Researcher: The target is an S1 motif domain-containing protein from Bacillota, with this sequence: MSEEMKIDDMTQGNVKEETMADYEDHFDDANPWNRVTEYMEKNTILPVKVEGVVNGGVIVMVEGLRGFVPASKLSLSYIEDLETYLLKEIEVRVIDVDQANNRLVLSAREILKEREKEERERQIASVKVGTVMSGTVETLQNYGAFVKLENGLSGLVHVSQISRQRVKFPSDVLNVGDEVQVKVIGIKDGKISLSMKALEEVQEEPEEKVEIPKAEDIGTNLGDLFKNLKL

The starting design is an 87-residue minibinder: SPEQLTEEELRELLRELLRIMRKMAEEDEFNPEEIDQYFDKVLNKASPQVYEAINEMFYYFWMGNPEFFENFDEEDLEELIQYLRSQ

Folding the sequences together gives this model.
Amino acid sequence: MSEEMKIDDMTQGNVKEETMADYEDHFDDANPWNRVTEYMEKNTILPVKVEGVVNGGVIVMVEGLRGFVPASKLSLSYIEDLETYLLKEIEVRVIDVDQANNRLVLSAREILKEREKEERERQIASVKVGTVMSGTVETLQNYGAFVKLENGLSGLVHVSQISRQRVKFPSDVLNVGDEVQVKVIGIKDGKISLSMKALEEVQEEPEEKVEIPKAEDIGTNLGDLFKNLKL
Amino acid sequence: SPEQLTEEELRELLRELLRIMRKMAEEDEFNPEEIDQYFDKVLNKASPQVYEAINEMFYYFWMGNPEFFENFDEEDLEELIQYLRSQ
Repeated sequence: MSEEMKIDDMTQGNVKEETMADYEDHFDDANPWNRVTEYMEKNTILPVKVEGVVNGGVIVMVEGLRGFVPASKLSLSYIEDLETYLLKEIEVRVIDVDQANNRLVLSAREILKEREKEERERQIASVKVGTVMSGTVETLQNYGAFVKLENGLSGLVHVSQISRQRVKFPSDVLNVGDEVQVKVIGIKDGKISLSMKALEEVQEEPEEKVEIPKAEDIGTNLGDLFKNLKL
Repeated sequence: SPEQLTEEELRELLRELLRIMRKMAEEDEFNPEEIDQYFDKVLNKASPQVYEAINEMFYYFWMGNPEFFENFDEEDLEELIQYLRSQ
């Protein structure tokens, strides 16, 4: 059986230097400014308690350091009364560290955006392509109508999807506030695509046969479609 | 009033659309008014054919094809311009 302790000492040759190096690394880990810098680099979510309210934001404590959360970084919406945050527990990430100026800045906003996006994605996942829903026209644009659905989500009815009859502008046939029936024809990247046209009875519409993209090119990007049309 | 576009003007309109669509894909947010203002510009400058092609590009993006426009290079742009002008 080899005695590795003696070999390790000989291999490294200088116990004093090894001991100092290990000690210095340990001290760096204990420094609260190094800890909060690591939190920032790793995007760590920190549960903190609001300890104070000041002009323009709130004060929290992280690793014994006083941190500031700007009012604009506390919520996705405007906050009328910051005092409602006093003693609340919130989740934040470190967004700025400047030890020389004793500055520690944190934000809840990005976490809240991520969670809102995740909740929206879960709501969208409960909607299937092919579902028929009622909705209300919210806005009319040159390219389509945005419709607020009964589940609270919004989608686009592109101008080509309003009717089997040609529609130049959504405002020619729709008004804001109109209640409409729509079919979900696509869901991707948080965008819901709707069709009123899909719910119409089939009619002879020669102009509909020139719609893009042609059905035979499903999965082809638009640039490849135009290149293929030159075939 | 719709006007004839020079090739360079058409290129600029198409590049603006690409920038808008890439911004929407990157930020995971969209600004309906910015898009509508862009379409107003196209209506005022371009033939109906160009307007329809631009509208088709936007619709294709909206249907969930952002990767196509992310990879849409200058060769693709030039081919689209030549196609539109040959119509």

How does it sit?

Modeller: Mainly through its second and third helices. Helix 2 lies against the target's Gln141, Asn142 and Tyr143 and reaches Phe169. Helix 3 meets the target's His158 and sets Trp62 against Phe146, Leu156 and Lys191. Further along, the binder's Leu80 touches Phe226 in a target helix. Every structure and outcome here is computed, and none is confirmed by experiment.

Researcher: The first step combines Asp28Leu, Asp40Leu and Tyr83Phe. Asp28 forms a salt bridge with the target's Lys117, Asp40 hydrogen-bonds to its Asn142, and Tyr83 has no steady contact. Could these edits tighten the hold?

Modeller: No, the predicted hold is looser, with no reliable placement. Leucine cannot make either aspartate's polar contact, which may matter, but no edit is isolated.

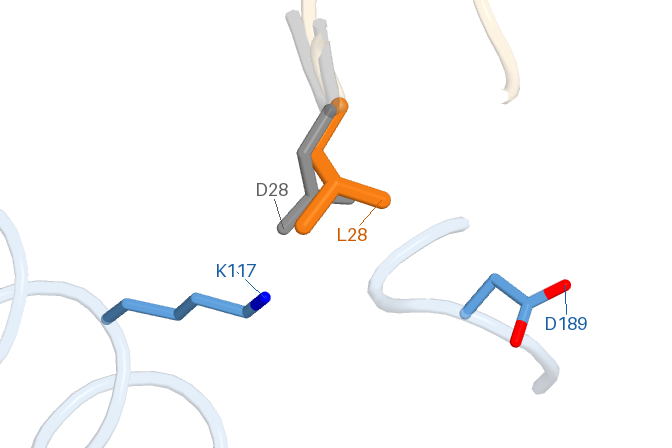
Asp28Leu, overlaid on the earlier pose near target Lys117 and Asp189, with the old side chain gray, the new one orange and target residues blue. Here and below, any dashes link polar atoms that lie close in one sampled model; the description keeps to bonds found in a majority of the models.

Researcher: Is Tyr60Phe with Asn71Arg favourable? Neither original residue, in helices 3 and 4, touches the target consistently.

Modeller: It is predicted to be favourable, and both edits are carried forward. Phe60 packs against the target's Ile218 and Phe226, while Arg71 finds no steady partner. Dropping the hydroxyl plausibly suits that hydrophobic patch, though the credit stays with the pair.

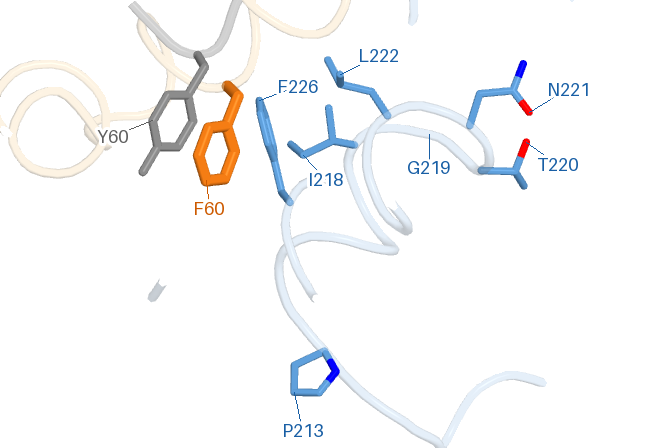
Tyr60Phe with target residues including Ile218, Leu222 and Phe226.

Researcher: In helix 3, Asn55 packs on the target's Tyr143 and hydrogen-bonds to His158, while Glu56 lies against Ile218 and Leu222. Does Asn55Glu with Glu56Ala outperform the best design so far?

Modeller: No, it underperforms in the prediction, and its pose is uncertain. A longer, charged residue may fit poorly at 55, or alanine may give up useful packing at 56.

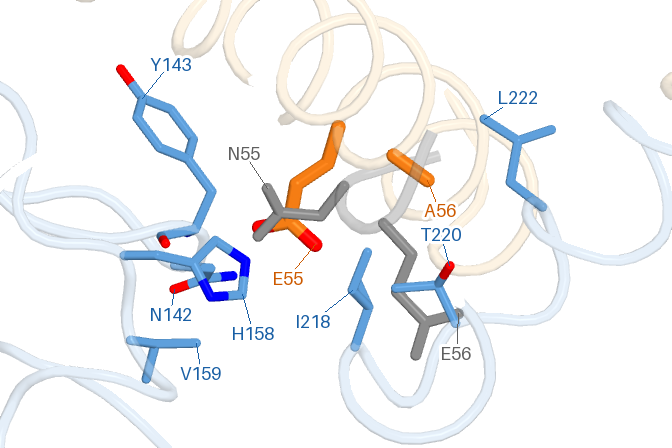
Asn55Glu and Glu56Ala near target Tyr143, His158, Ile218 and Leu222.

Researcher: Does Asn55Leu alone, at that same contact with Tyr143 and His158, make a better binder?

Modeller: No, a far worse one by prediction, with no dependable pose. Leucine is close to asparagine in size but cannot hydrogen-bond through its side chain. The site probably needs a compact polar group facing the target's His158.

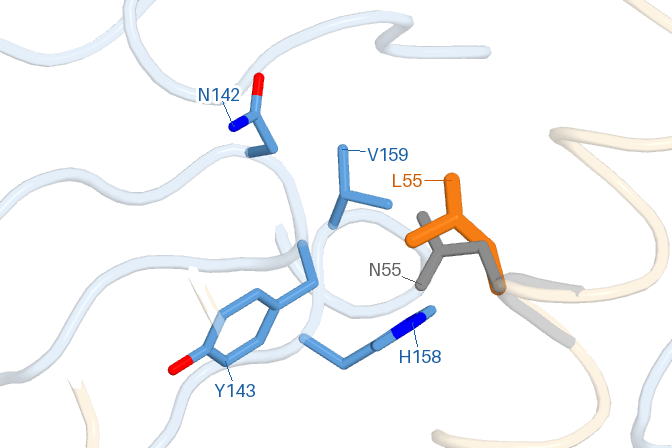
Asn55Leu, overlaid on the earlier pose beside target Tyr143 and His158.

Researcher: Next come Ile35Val, Asp36Pro and Glu52Tyr. Ile35 rests on the target's Tyr143, Asp36 touches Gln141 and hydrogen-bonds to Asn142, and Glu52 pairs with Arg166. What affinity change is expected?

Modeller: A large predicted decrease, leaving no trustworthy pose. Valine offers less packing, proline removes the hydrogen-bonding side chain and may distort helix 2, and tyrosine cannot form the salt bridge. Any could contribute.

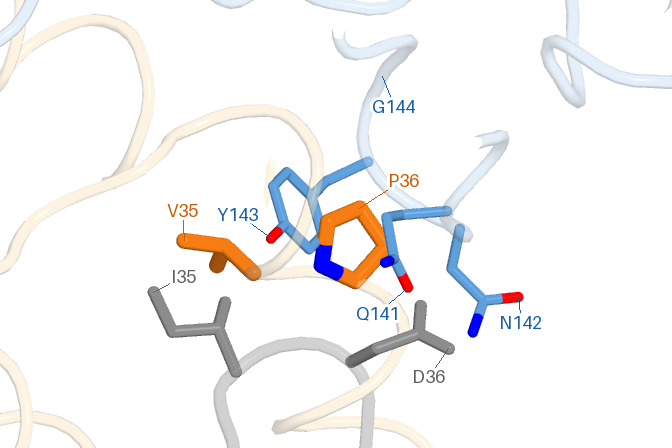
Asp36Pro and Ile35Val, overlaid on the earlier pose by target Gln141, Asn142 and Tyr143.

Researcher: How does Asp36Asn with Glu52Gln and Glu79Ser compare with the best design so far? Asp36 and Glu52 have those same contacts, and Glu79, in helix 5, lies against the target's Leu225 and Leu229.

Modeller: Its predicted affinity falls short, and its placement is unclear. Glutamine gives up the charge facing the target's Arg166, and serine has less reach toward the leucines, but the effects cannot be separated.

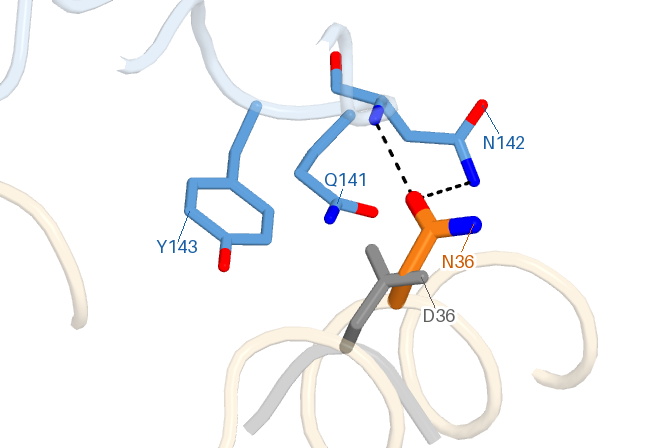
Asp36Asn beside target Gln141, Asn142 and Tyr143.

Researcher: Tyr51, in helix 3, hydrogen-bonds to the backbone of the target's Asn142. Could Tyr51Phe give a tighter hold?

Modeller: No, the modelled hold loosens. Phe51 packs on the target's Asn142 and Phe169 but lacks the bonding hydroxyl. The binder's Asp36 also trades its hydrogen bonds with Asn142 for ones with Gln141 and Tyr143, and Pro32 loses its backbone bond to Tyr143. The hydroxyl seems to keep this target loop aligned with the binder.

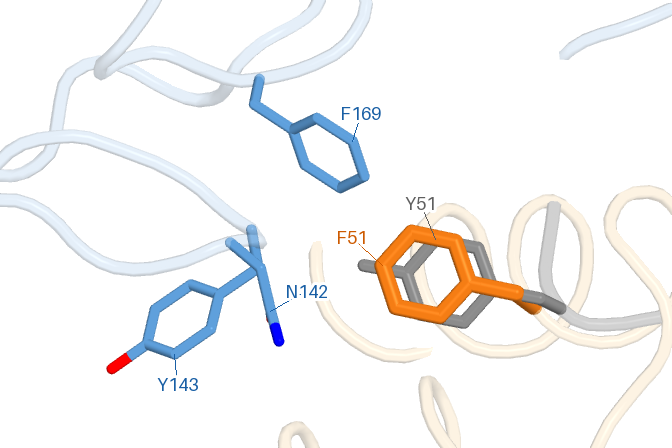
Tyr51Phe with target Asn142, Tyr143 and Phe169.

Researcher: Is Ile35Met favourable, at the spot where helix 2 rests on the target's Tyr143?

Modeller: Yes, the prediction favours it, and it joins the best design so far. Met35 still packs on Tyr143. Elsewhere, the binder's Phe58 gains contact with Leu156, Trp62 hydrogen-bonds to the backbone of Ile192, and the Gly64 backbone bonds to Lys188. A flexible, unbranched side chain may let the neighbouring helix settle more closely.

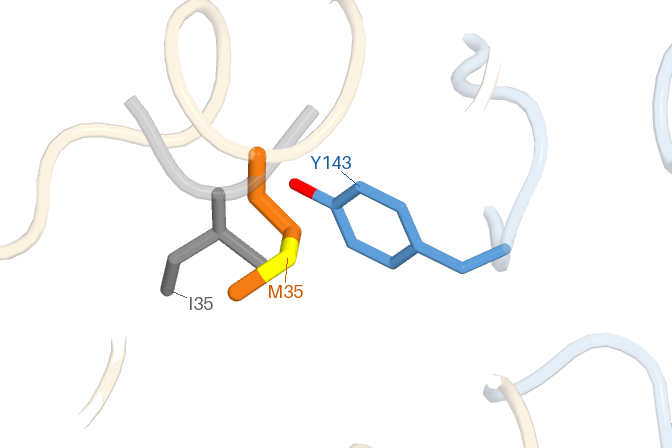
Ile35Met beside target Tyr143.

Researcher: Asp40, in helix 2, hydrogen-bonds to the target's Asn142. Does Asp40Ala outperform the best design so far?

Modeller: No, predicted performance is on par, so Asp40 stays. Alanine only grazes Asn142, and the binder's Asn55 loses its packing on Tyr143. The Asp40 bond looks dispensable, perhaps because Asp36 and Tyr51 also engage Asn142.

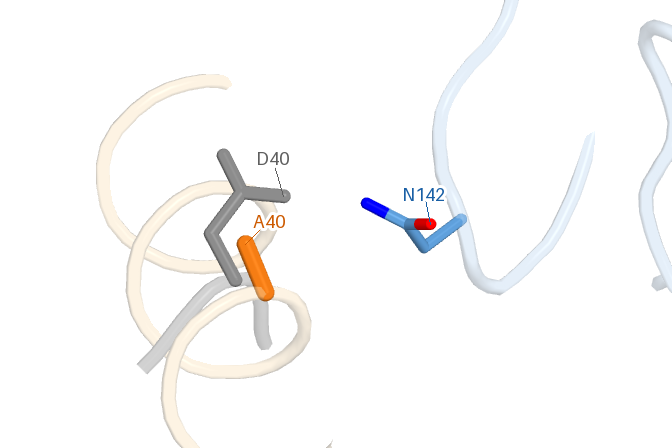
Asp40Ala beside target Asn142.

Researcher: Do Leu43Tyr, Arg71Tyr and Phe72Trp make a better binder? In the best design so far, these positions touch the target's Phe169, Leu231 and Leu229, respectively.

Modeller: No, a worse one is predicted. Tyr43 packs on the target's Lys168 and Phe169, Tyr71 makes a backbone hydrogen bond with Lys230, and Trp72 stays on Leu229. Helix 5 gains contacts too, but the binder's Asn55 loses packing on Tyr143, and Trp62 on Ser193. Bulk at the edges may disturb the centre, though the contacts don't settle it.

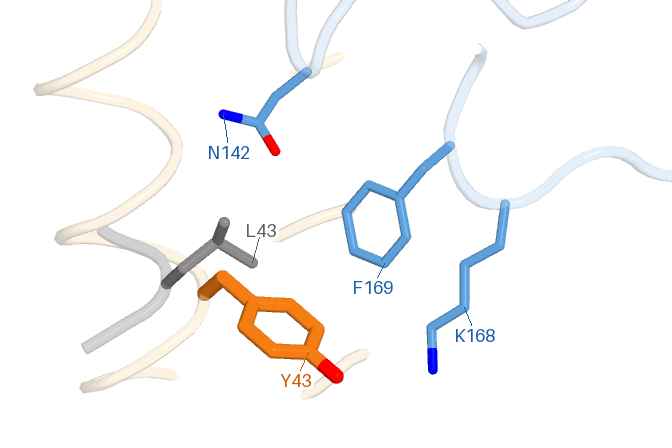
Leu43Tyr near target Asn142, Lys168 and Phe169.

Researcher: What affinity change is expected from Asp36Gln, Asp40His and Glu56Leu? Both aspartates hydrogen-bond to the target's Asn142, while Glu56 now bonds to Thr220 and packs on Leu222.

Modeller: A large computed decrease, without a reliable pose. Longer or bulkier side chains may crowd Asn142, and leucine cannot keep the bond to Thr220. The cause remains unresolved.

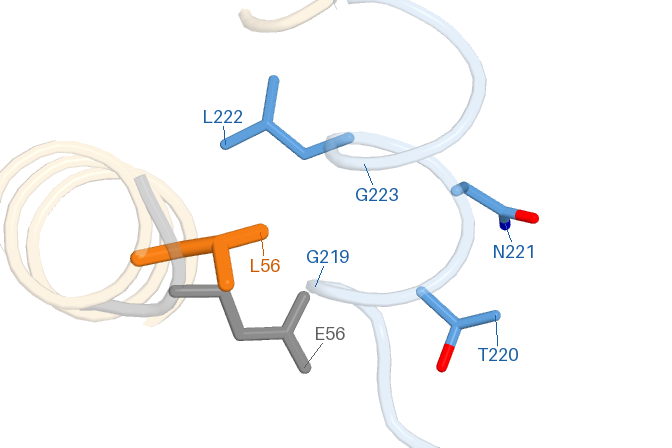
Glu56Leu near target Thr220, Asn221 and Leu222.

Researcher: Phe39, in helix 2, packs against the target's Asn142 and Tyr143. How does Phe39Glu compare with the best design so far?

Modeller: It falls far short in predicted affinity, and no convincing pose emerges. Replacing the ring with a carboxylate probably removes hydrophobic cover from Tyr143 and puts a charge where water has little access.

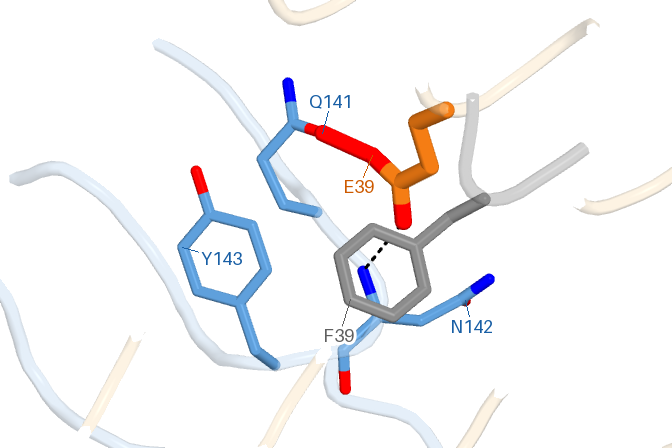
Phe39Glu with target Gln141, Asn142 and Tyr143.

Researcher: Could Asp36Asn, Glu56Asp and Asn65Gly tighten the hold? Asp36 bonds to the target's Asn142, Glu56 meets Thr220 and Leu222, and Asn65, in a loop, hydrogen-bonds to the backbone of Pro213.

Modeller: Yes, the predicted hold is tighter, and all three are kept. Asn36 preserves the bonds to Asn142 and packs against it. Asp56 retains only Leu222, and Gly65 brushes Lys188. The binder's Phe58 gains His158, while Phe39 and Trp62 shed some contacts. These shifts don't clearly explain the gain. Asp36Asn also appears in an earlier losing combination, so it is compatible with improvement without being shown to cause it.

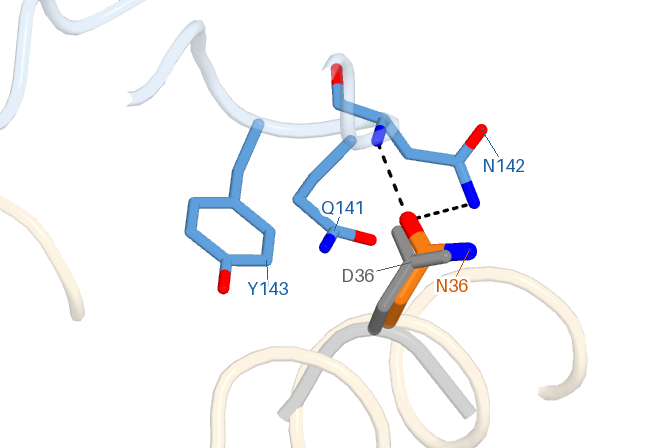
Asp36Asn with target Gln141, Asn142 and Tyr143.

Researcher: Is Phe58Val with Gly64Gln favourable? In helix 3, Phe58 packs on the target's Tyr143, Leu156 and His158, and Gly64 just reaches Lys188.

Modeller: No, it is predicted to be strongly unfavourable, with an uncertain pose. Valine is probably too small to span those residues, though adding a side chain at the end of the helix could also hurt.

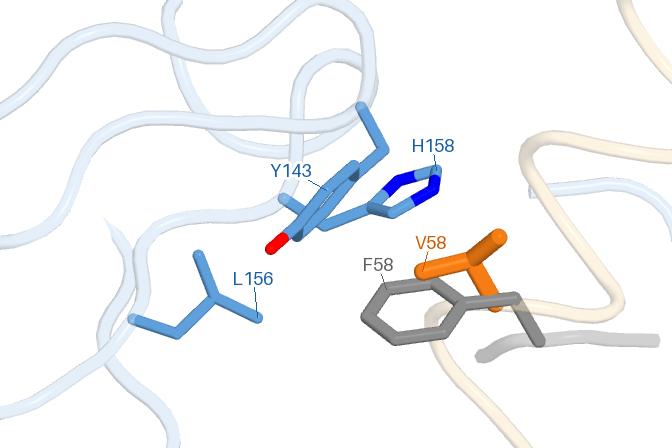
Phe58Val near target Tyr143, Leu156 and His158.

Researcher: Phe30, in a loop, packs on the target's Tyr143, Phe146 and Lys191. Phe39 and Asn55 also touch Tyr143, and Asn55 bonds to His158. Does combining Phe30Gln, Phe39Tyr and Asn55Gln outperform the best design so far?

Modeller: No, it underperforms by a wide predicted margin and cannot be placed reliably. Losing a ring, adding a hydroxyl and lengthening an amide all alter the surroundings of Tyr143, and any might spoil the fit.

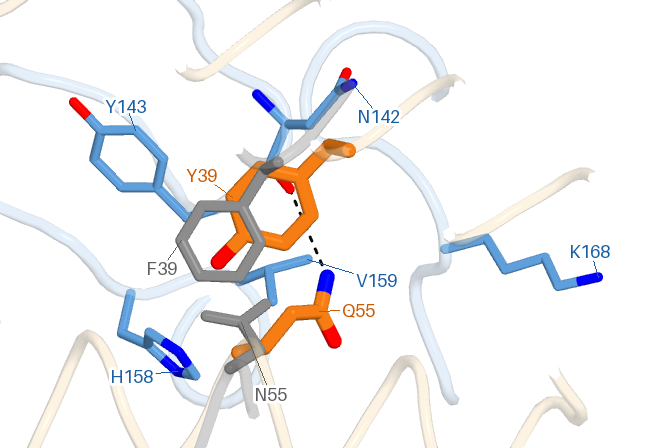
Asn55Gln and Phe39Tyr near target Asn142, Tyr143 and His158.

Researcher: Which design is best overall?

Modeller: The one carrying Ile35Met, Asp36Asn, Glu56Asp, Tyr60Phe, Asn65Gly and Asn71Arg. It is predicted to bind far better than the start, with a confidently modelled interface. Its sequence is: SPEQLTEEELRELLRELLRIMRKMAEEDEFNPEEMNQYFDKVLNKASPQVYEAINDMFYFFWMGGPEFFERFDEEDLEELIQYLRSQ

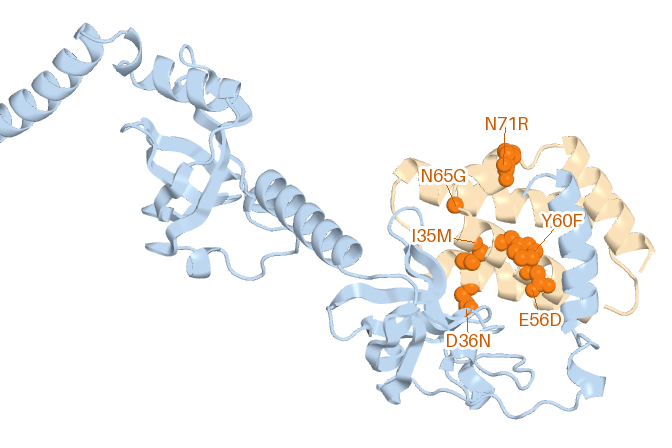
The final complex, with the target pale blue, the binder pale orange and side chains that differ from the start as orange spheres.

Researcher: What does this target want from a binder?

Modeller: The predictions favour hydrophobic packing around the target's Tyr143, with well-placed polar groups alongside. Single edits support methionine over isoleucine at binder position 35, phenylalanine over glutamate at 39, the Tyr51 hydroxyl for the target's Asn142 backbone, and Asn55 for its His158. Asp40 seems optional.

Less directly, they favour the binder's Phe30, Phe58 and Trp62 across the target's Phe146 and Leu156 surface, a short hydrogen-bonding residue at 36, and Glu52 opposite Arg166. The binder's Phe60, Leu80 and Tyr83 supply hydrophobic cover for the target helix carrying Leu222, Leu225 and Phe226.

They disfavour a negative charge at 39, leucine at 55 and losing the hydroxyl at 51. Combined edits also caution against shrinking Phe58, lengthening 36 or 55, placing proline at 36, and adding bulky aromatics at the edges.